Client: The target is the flagellar protein FliT from Pantoea: MKFNELLGWYEQLLSQSNTMIVQAKNGQWEALIESEMIYLQSVEVISSEQANNGYRSSSRKEIRSLLNKVLANEDELKNLLSSRMDEIRSQPYVAMQ

The starting antibody Fv, with each chain numbered sequentially: VH: QVQLQESGPGLVKPSETLSVTCTVSGGYYSYLRYLWGWIRQPPGKGLEWIGSISRAGSTNYNPSLKSRVTISVDTSKNQFSLKLSSVTAADTAVYYCAREERIVDLDDEIRIMYIIDHWGQGTLVTVSS VL: DIQMTQSPSTLSASVGDSVTITCRASQSISSYLAWYQQKPGKAPKLLIYKASTLQSGVPSRFSGSGSGTEFTLTISSLQPDDFATYYCQQGLSPPLTFGQGTKLEIK

Computed backbone of the complex, before any changes:
């Protein structure tokens, strides 16, 4: 895979994580599930390309910058989901949703 | 704290279908990084991963069992189920349902690590010959 | 499939000892190894993931190390509660696979 194609996958990863943040803030849980599926598929594609090509793509400046933004989104999503978990615990009928 | 509880018949006749259901309570369930898995342990032996299912219904099966395994999810009942067809005495085991987590590792390479962070208490299913 | 081999199969030790259990993968799994403890008649319990990260609530006398193909679980200052069977599990790719187990017995 060429660098520009790989960069595009990392850009898509960030775009999906941003979408998930918005969806979590707006309580769009069905849409969040679909976005997480696409996000995890993108992770699998990037992971496979790294393994097949022997590339240390995280060492490149543009990719590391995108990854740092994704990491920040992961932390924020964790906080948003933690708040949702507290809300769900007060509603005993909501599980596996 | 998530809780997982297996239920189903403890005795199955050879050539029939083994069926176990797991009921999930006490945790956040729309997090797609969780997978819902089945692991078995024959008496006095080690652990064998059977397969997993996502909340969205995407499955992954152990190739050694794939032709006989069906895992399904019913999100309205907070349940997921295992069916294993054409059983023999070799399928006698304790069957565990489990919550797996896909941990996204972003340190050096983007990777997914799969762990099992919660187990049900297990249910013994005996296949009588 | 990635095969996991544990050694020893059985380990005898006394309360207060330190013990080490090893796990070998058939190919590199980076640091994507988990350790589980199982007591008789009970489900396994996650102890360590990503080779060395302790799960919440696990005593600090449990520690893990390794990367690539070789990993160790160390239990320092054994307590009576630590006598159990231990399993490693590779978490790099499905199918998830376990070592055959190490039974830690009281001497």
């Amino acid at each position: 895979m060429k660098f520009n194609e790989l960069l595009g996958w990392y850009e898509q990863l960030l775009s999906q994580s941003n979408t998930m943040i918005v969806q979590a803030k707006n309580g769009q849980w069905e849409a969040l599930i679909e976005s997480e599926m696409i996000y995890l598929q993108s992770v699998e594609v990037i992971s496979s390309e790294q393994a097949n090509n022997g590339y240390r793509s995280s060492s490149r400046k543009e990719i590391r910058s995108l990854l740092n933004k994704v990491l920040a989104n992961e932390d924020e999503l964790k906080n948003l989901l933690s708040s949702r978990m507290d809300e769900i615990r007060s509603q005993p009928y909501v599980a596996m949703q | 704290q998530v809780q997982l509880q297996e239920s189903g018949p403890g005795l199955v006749k050879p050539s029939e279908t083994l069926s176990v259901t797991c009921t999930v309570s006490g945790g956040y369930y729309s997090y797609l990084r969780y997978l819902w898995g089945w692991i078995r342990q024959p008496p006095g032996k080690g652990l064998e991963w059977i397969g997993s299912i996502s909340r969205a219904g995407s499955t992954n099966y152990n190739p050694s069992l794939k032709s006989r395994v069906t895992i399904s999810v019913d999100t309205s009942k907070n349940q997921f189920s295992l069916k294993l067809s054409s059983v023999t005495a070799a399928d006698t085991a304790v069957y565990y349902c489990a919550r797996e987590e896909r941990i996204v590792d972003l340190d050096d390479e983007i990777r997914i690590m799969y762990i099992i962070d919660h187990w049900g208490q297990g249910t013994l299913v005996t296949v009588s010959s | 499939d990635i095969q996991m081999t544990q050694s020893p199969s059985t380990l005898s030790a006394s309360v207060g000892d330190s013990v080490t259990i090893t796990c070998r993968a058939s190919q590199s799994i980076s640091s994507y190894l988990a350790w589980y403890q199982q007591k008789p008649g009970k489900a396994p319990k996650l102890l360590i993931y990503k080779a060395s990260t302790l799960q919440s609530g696990v005593p600090s006398r449990f520690s893990g190390s390794g990367s690539g193909t070789e990993f160790t679980l160390t239990i320092s200052s054994l307590q009576p509660d630590d006598f159990a069977t231990y399993y490693c599990q590779q978490g790099l790719s499905p199918p998830l696979t376990f070592g055959q187990g190490t039974k830690l017995e009281i001497k």

Consultant: Every structure and binding outcome here is a computed prediction, not a measurement.

Client: The first round is HC R33L, in CDR-H1. The arginine rests on target L40 and forms a salt bridge with E74. Is the swap enhancing, neutral or detrimental?

Consultant: Detrimental, by prediction. No reliable binding arrangement emerges, probably because leucine cannot pair with the acidic E74. The starting design remains the reference.

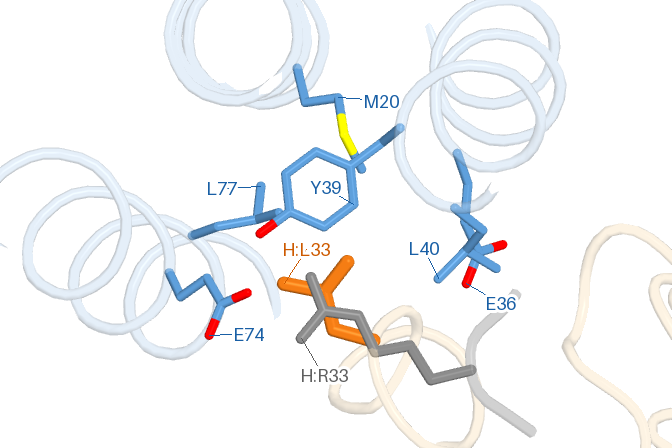
HC R33L near target L40 and E74, with the old side chain gray, the new one orange and target residues blue. Throughout, dashed lines are the polar contacts of just the one model drawn; some don't hold up in repeat predictions, and the text doesn't count them.

Client: HC D107, in CDR-H3, only grazes target S58. True or false: D107L weakens binding.

Consultant: True, predicted binding is weaker, and the placement becomes uncertain. So faint a contact doesn't explain that.

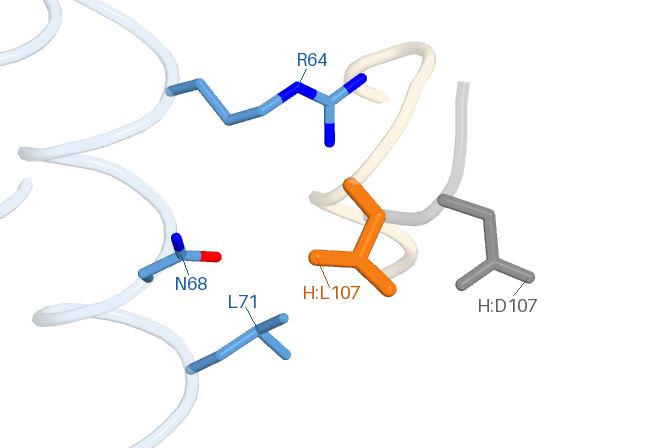
HC D107L with target R64, N68 and L71.

Client: Should we adopt HC R33M, again replacing the arginine that meets target L40 and E74?

Consultant: No; it is expected to undermine binding, and gives no dependable pose. Methionine is long and flexible but uncharged, so length alone seems insufficient.

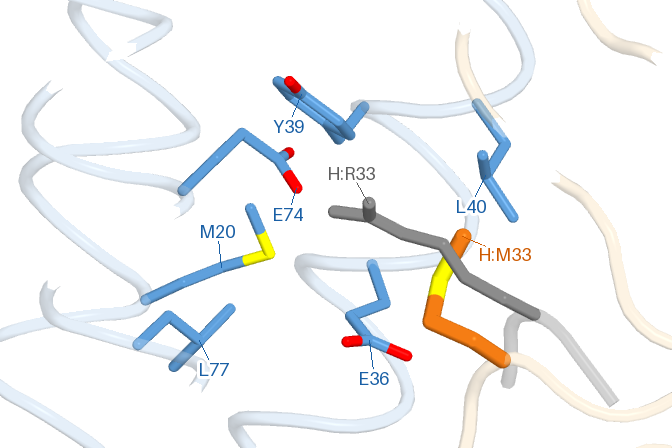
HC R33M laid onto the earlier pose, near target L40 and E74.

Client: HC Y31, in CDR-H1, lies against target E36 and L81. How would you classify Y31N?

Consultant: Neutral in the predictions, so the reference stays. Asparagine just brushes E36, but the binder shifts, bringing HC Y29 onto target I88 and HC D108 into a salt bridge with target R64. Those gains may offset the lost ring.

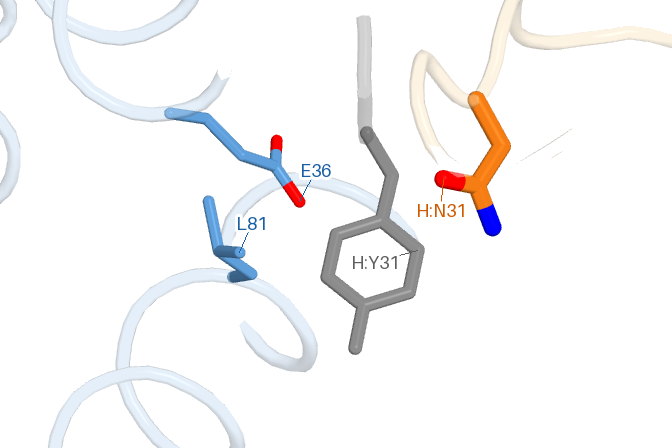
HC Y31N beside target E36 and L81.

Client: This round pairs HC A56L in CDR-H2 with HC L106F in CDR-H3. The alanine has no consistent contact, and the leucine touches target L71. True or false: binding weakens.

Consultant: False, predicted binding strengthens, and this becomes the reference. In a shifted pose, HC L56 reaches target I33 and HC F106 covers target L67, V70, L71 and E74, though HC I110 leaves L67. Both larger side chains plausibly bury more hydrophobic surface, but neither can take the credit alone.

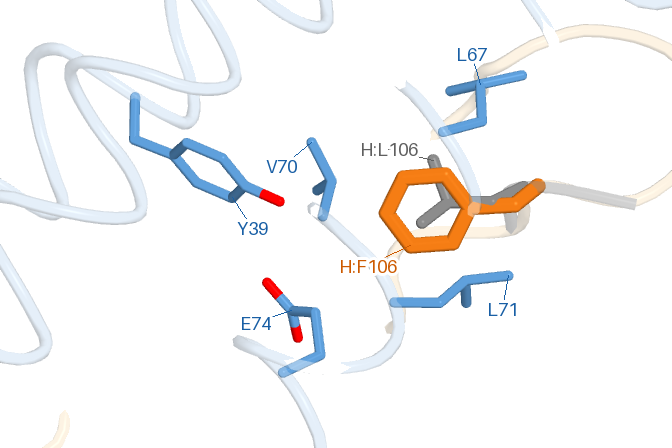
HC L106F among target L67, V70, L71 and E74.

Client: HC I110, in CDR-H3, nestles against target V43 and I46, while its backbone hydrogen-bonds to S47 and Q50. Is I110N worth keeping?

Consultant: No; modelled binding falls sharply, with no trustworthy pose. Asparagine retains the backbone groups, so the likely trouble is a polar amide on a hydrophobic patch.

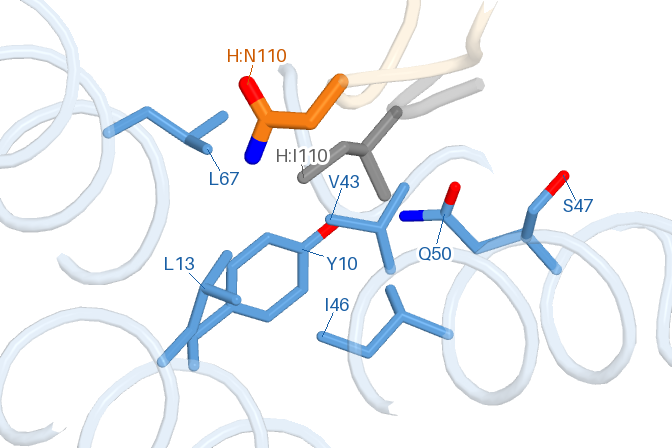
HC I110N laid onto the earlier pose, near target V43, I46, S47 and Q50.

Client: HC S30 in CDR-H1 skims target I33, E36 and M96, and HC V104 in CDR-H3 contacts target V43. How do you rate S30F with V104F?

Consultant: Strongly detrimental, as computed. HC F104 spreads over target Y39, L40, V43 and E74, while HC F30 finds no stable partner. The binder moves, putting HC R33 near target K78. Repulsion between those positive charges may outweigh the added packing, though either swap could be responsible.

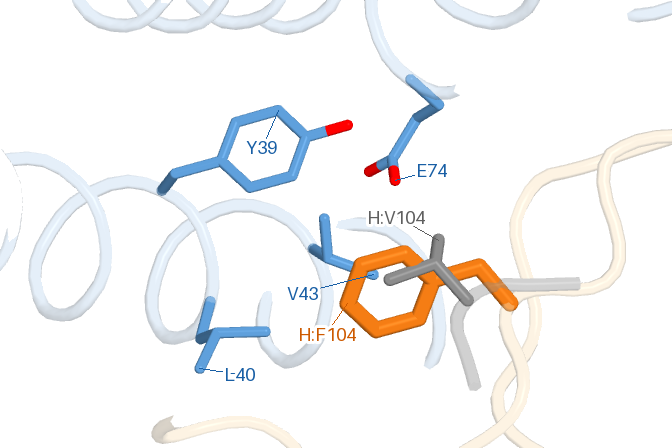
HC V104F with target Y39, L40, V43 and E74.

Client: In the reference, HC R33 forms salt bridges with target E36 and E74 and leans on Y39 and L40. HC F106 covers target L67, V70, L71 and E74. True or false: R33E with F106L weakens binding.

Consultant: True, and the predicted loss is large, leaving no credible arrangement. Glutamate would face two acids and leucine offers less surface, but this round can't separate those effects.

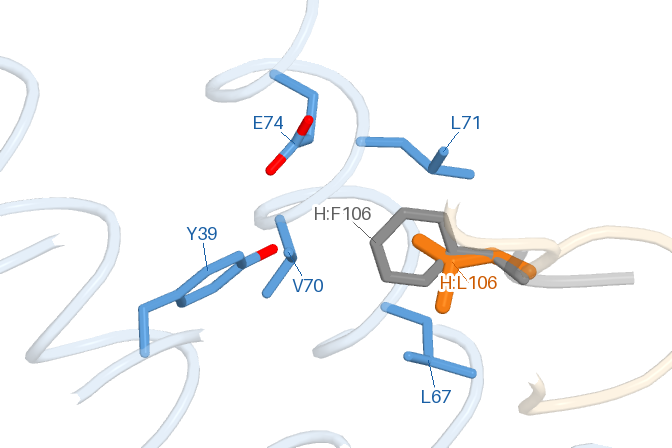
HC F106L laid onto the earlier pose, near target L67, V70, L71 and E74.

Client: Should HC R33I and LC L92N go forward? The arginine pairs with target E36 and E74; the leucine, in CDR-L3, has no regular contact.

Consultant: No; together they are predicted to reduce binding. HC I33 scarcely reaches target L40, and LC N92 grazes target A51. The pose shifts, and HC R102 gains a salt bridge with target E44, but several packing contacts disappear. Losing the arginine's bridges is the likelier cause.

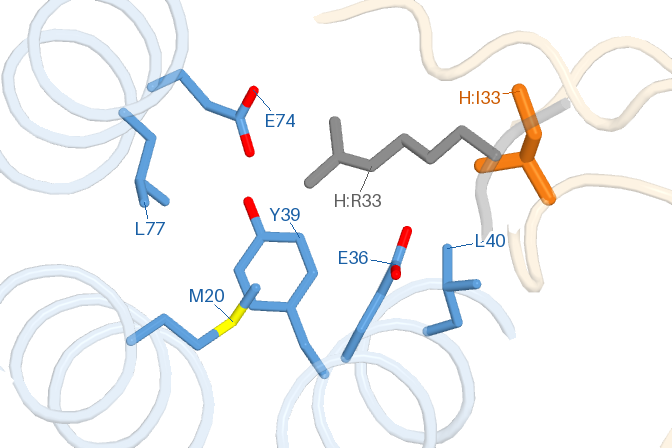
HC R33I near target E36, L40 and E74.

Client: Classify HC Y29I with HC I110L. The CDR-H1 tyrosine has no lasting contact, and the isoleucine sits on target V43 and I46.

Consultant: Heavily detrimental in the model, with no settled placement. Leucine is hydrophobic too, so its different branching may fit poorly. Alternatively, the tyrosine may support its own loop.

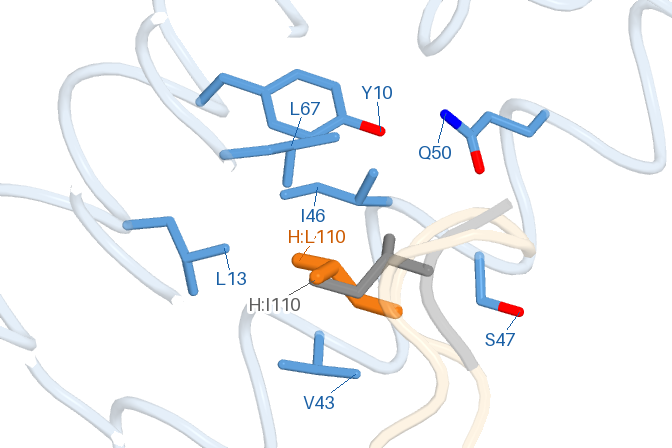
HC I110L laid onto the earlier pose, near target V43 and I46.

Client: HC R102, in CDR-H3, lightly touches target L40. True or false: R102E, combined with I110Y at that same target V43 and I46 patch, weakens binding.

Consultant: True, predicted binding is far weaker and the pose is unresolved. Tyrosine may be too bulky, or the new negative charge may suit this acid-bearing helix badly.

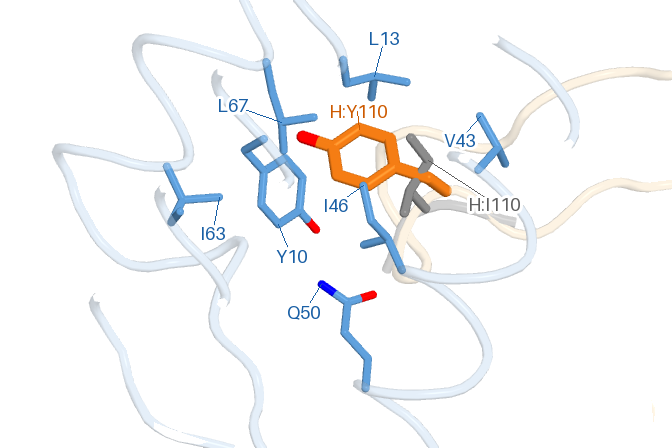
HC I110Y laid onto the earlier pose, near target Y10, V43 and I46.

Client: Should we take HC Y31D, replacing the ring against target E36 and L81?

Consultant: No; expected binding drops steeply, without a convincing pose. Similarly sized asparagine is tolerated, albeit in the starting design, which suggests that aspartate's charge repels E36.

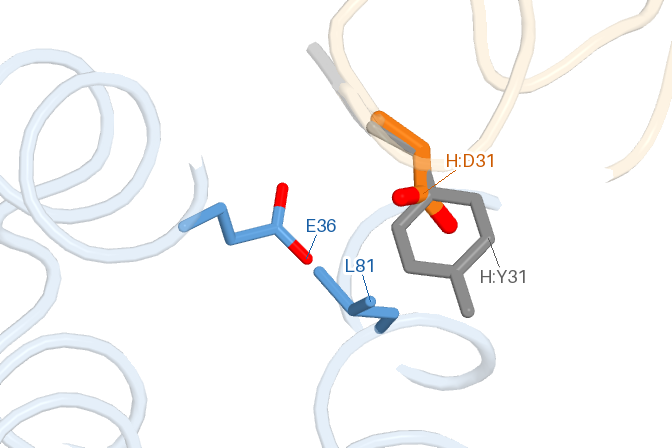
HC Y31D laid onto the earlier pose, beside target E36 and L81.

Client: Where does HC R33E fall on its own, replacing the partner of target E36 and E74?

Consultant: Severely detrimental, by prediction, and the binder finds no clear position. Charge reversal is enough without F106L, presumably because attraction to both glutamates turns into repulsion.

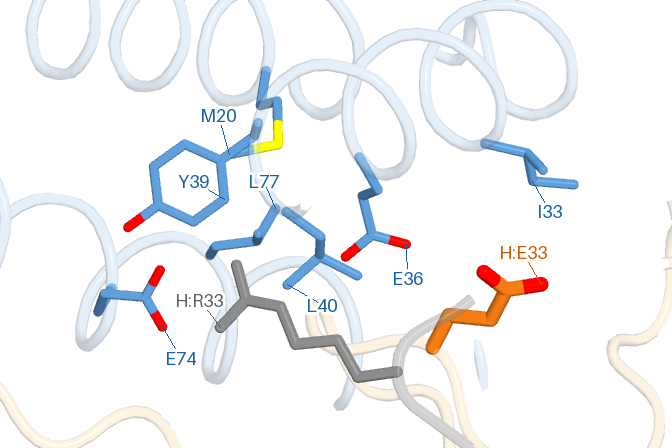
HC R33E laid onto the earlier pose, near target E36 and E74.

Client: True or false: HC R33A, trimming that same salt-bridging arginine to a methyl group, weakens binding.

Consultant: True, computed binding is much weaker, with no reliable pose. Alanine adds neither bulk nor repulsion, so the arginine's own bridges and packing appear to matter.

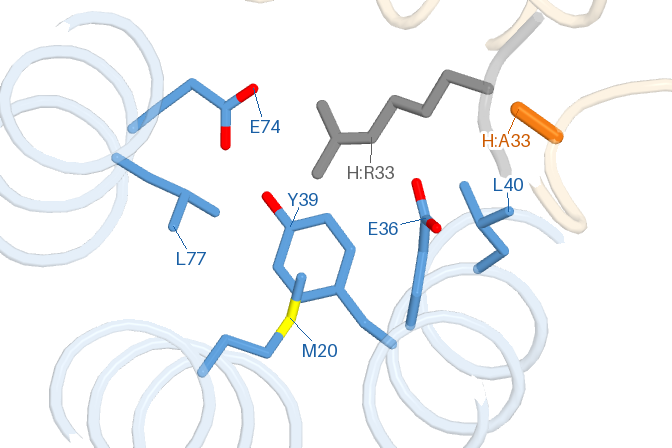
HC R33A with target E36, Y39, L40 and E74.

Client: HC L32, in CDR-H1, touches target I33, E36 and M37, with a backbone hydrogen bond to E36. Should L32M be included?

Consultant: Yes; it is predicted to boost binding and becomes the reference. Methionine keeps all three neighbours, though not the hydrogen bond. HC R33 now also presses against target E36, and HC L56 reaches target M37, while HC Y31 leaves E36 and HC I110 loses its bond to target Q50. The flexible side chain may let the region settle better, but the mixed contacts leave that uncertain.

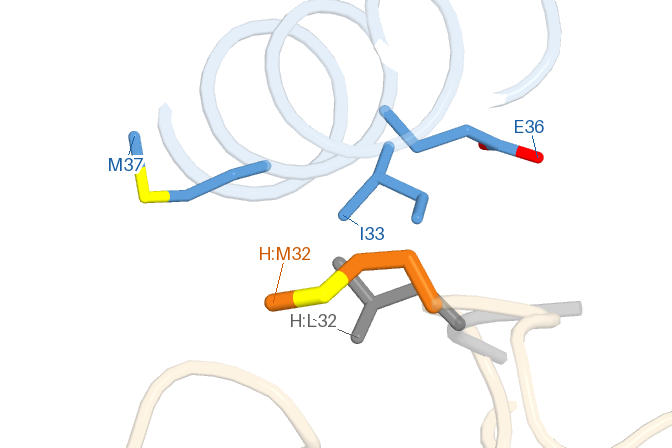
HC L32M against target I33, E36 and M37.

Client: How would you class HC R33H with HC I112S? The arginine bridges target E36 and E74, and the CDR-H3 isoleucine lies on target V43 and E44.

Consultant: Markedly detrimental, as modelled. Histidine touches and hydrogen-bonds to E74 but makes neither salt bridge, and serine has no steady partner. As the pose shifts, HC M32 trades target M37 for M20. Weakening two anchors probably explains the loss, in unknown proportions.

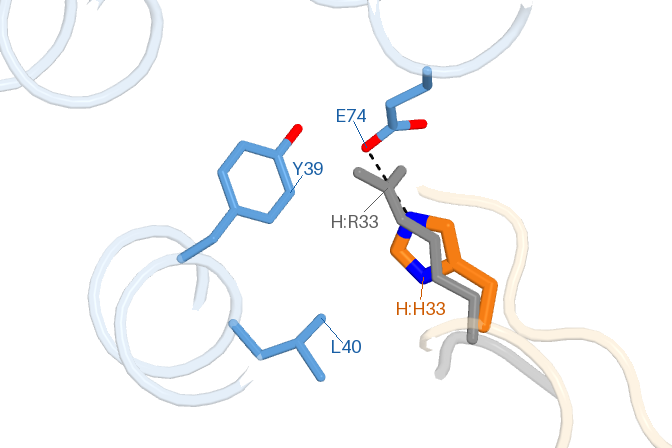
HC R33H near target Y39, L40 and E74, with the old binder laid onto the new pose.

Client: HC E109, in CDR-H3, rests against target Q50. True or false: E109T weakens binding.

Consultant: False, predicted binding improves, making this the reference. Threonine keeps the contact and adds a hydrogen bond to Q50, suggesting that a short polar side chain suits this amide. Elsewhere, HC E101 gains a salt bridge with target K78 and HC V104 meets target Y39 and E74, while HC F106 leaves target V70, L71 and E74. The benefit may therefore extend beyond one bond.

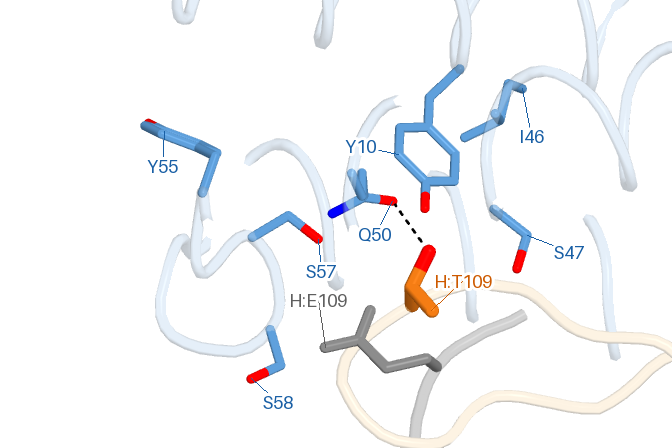
HC E109T near target S47, Q50 and S58.

Client: Which design is best overall?

Consultant: The one carrying HC L32M, A56L, L106F and E109T, with LC unchanged. Its interface is confidently modelled, and its predicted binding is far better than at the start: VH: QVQLQESGPGLVKPSETLSVTCTVSGGYYSYMRYLWGWIRQPPGKGLEWIGSISRLGSTNYNPSLKSRVTISVDTSKNQFSLKLSSVTAADTAVYYCAREERIVDFDDTIRIMYIIDHWGQGTLVTVSS VL: DIQMTQSPSTLSASVGDSVTITCRASQSISSYLAWYQQKPGKAPKLLIYKASTLQSGVPSRFSGSGSGTEFTLTISSLQPDDFATYYCQQGLSPPLTFGQGTKLEIK

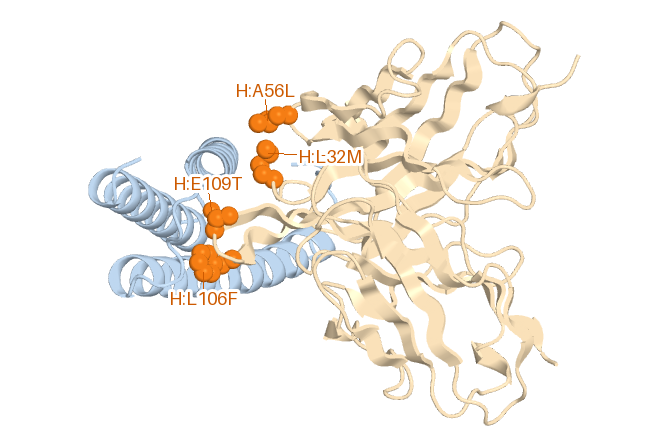
The final complex, with the target pale blue, the binder pale orange and the changed side chains as orange spheres.

Client: So what does this target want from a binder?

Consultant: The predictions favor two main anchors. One is arginine at HC 33, pairing with target E36 and E74 while lying on Y39 and L40. The other is isoleucine at HC 110, set among target Y10, L13, V43, I46 and L67, with HC I112 alongside on L40, V43 and E44.

Around these, they favor methionine at HC 32 against target I33 and M37, and threonine at HC 109 bonding to target Q50. Leucine at HC 56 by target I33 and phenylalanine at HC 106 by target L67 are supported only as a pair.

They disfavor every replacement tried for HC R33, acidic side chains facing target E36, a polar amide at HC 110 and leucine at HC 107. Extra aromatic bulk is no guarantee either: phenylalanines at HC 30 and 104 together add contacts yet lower predicted binding.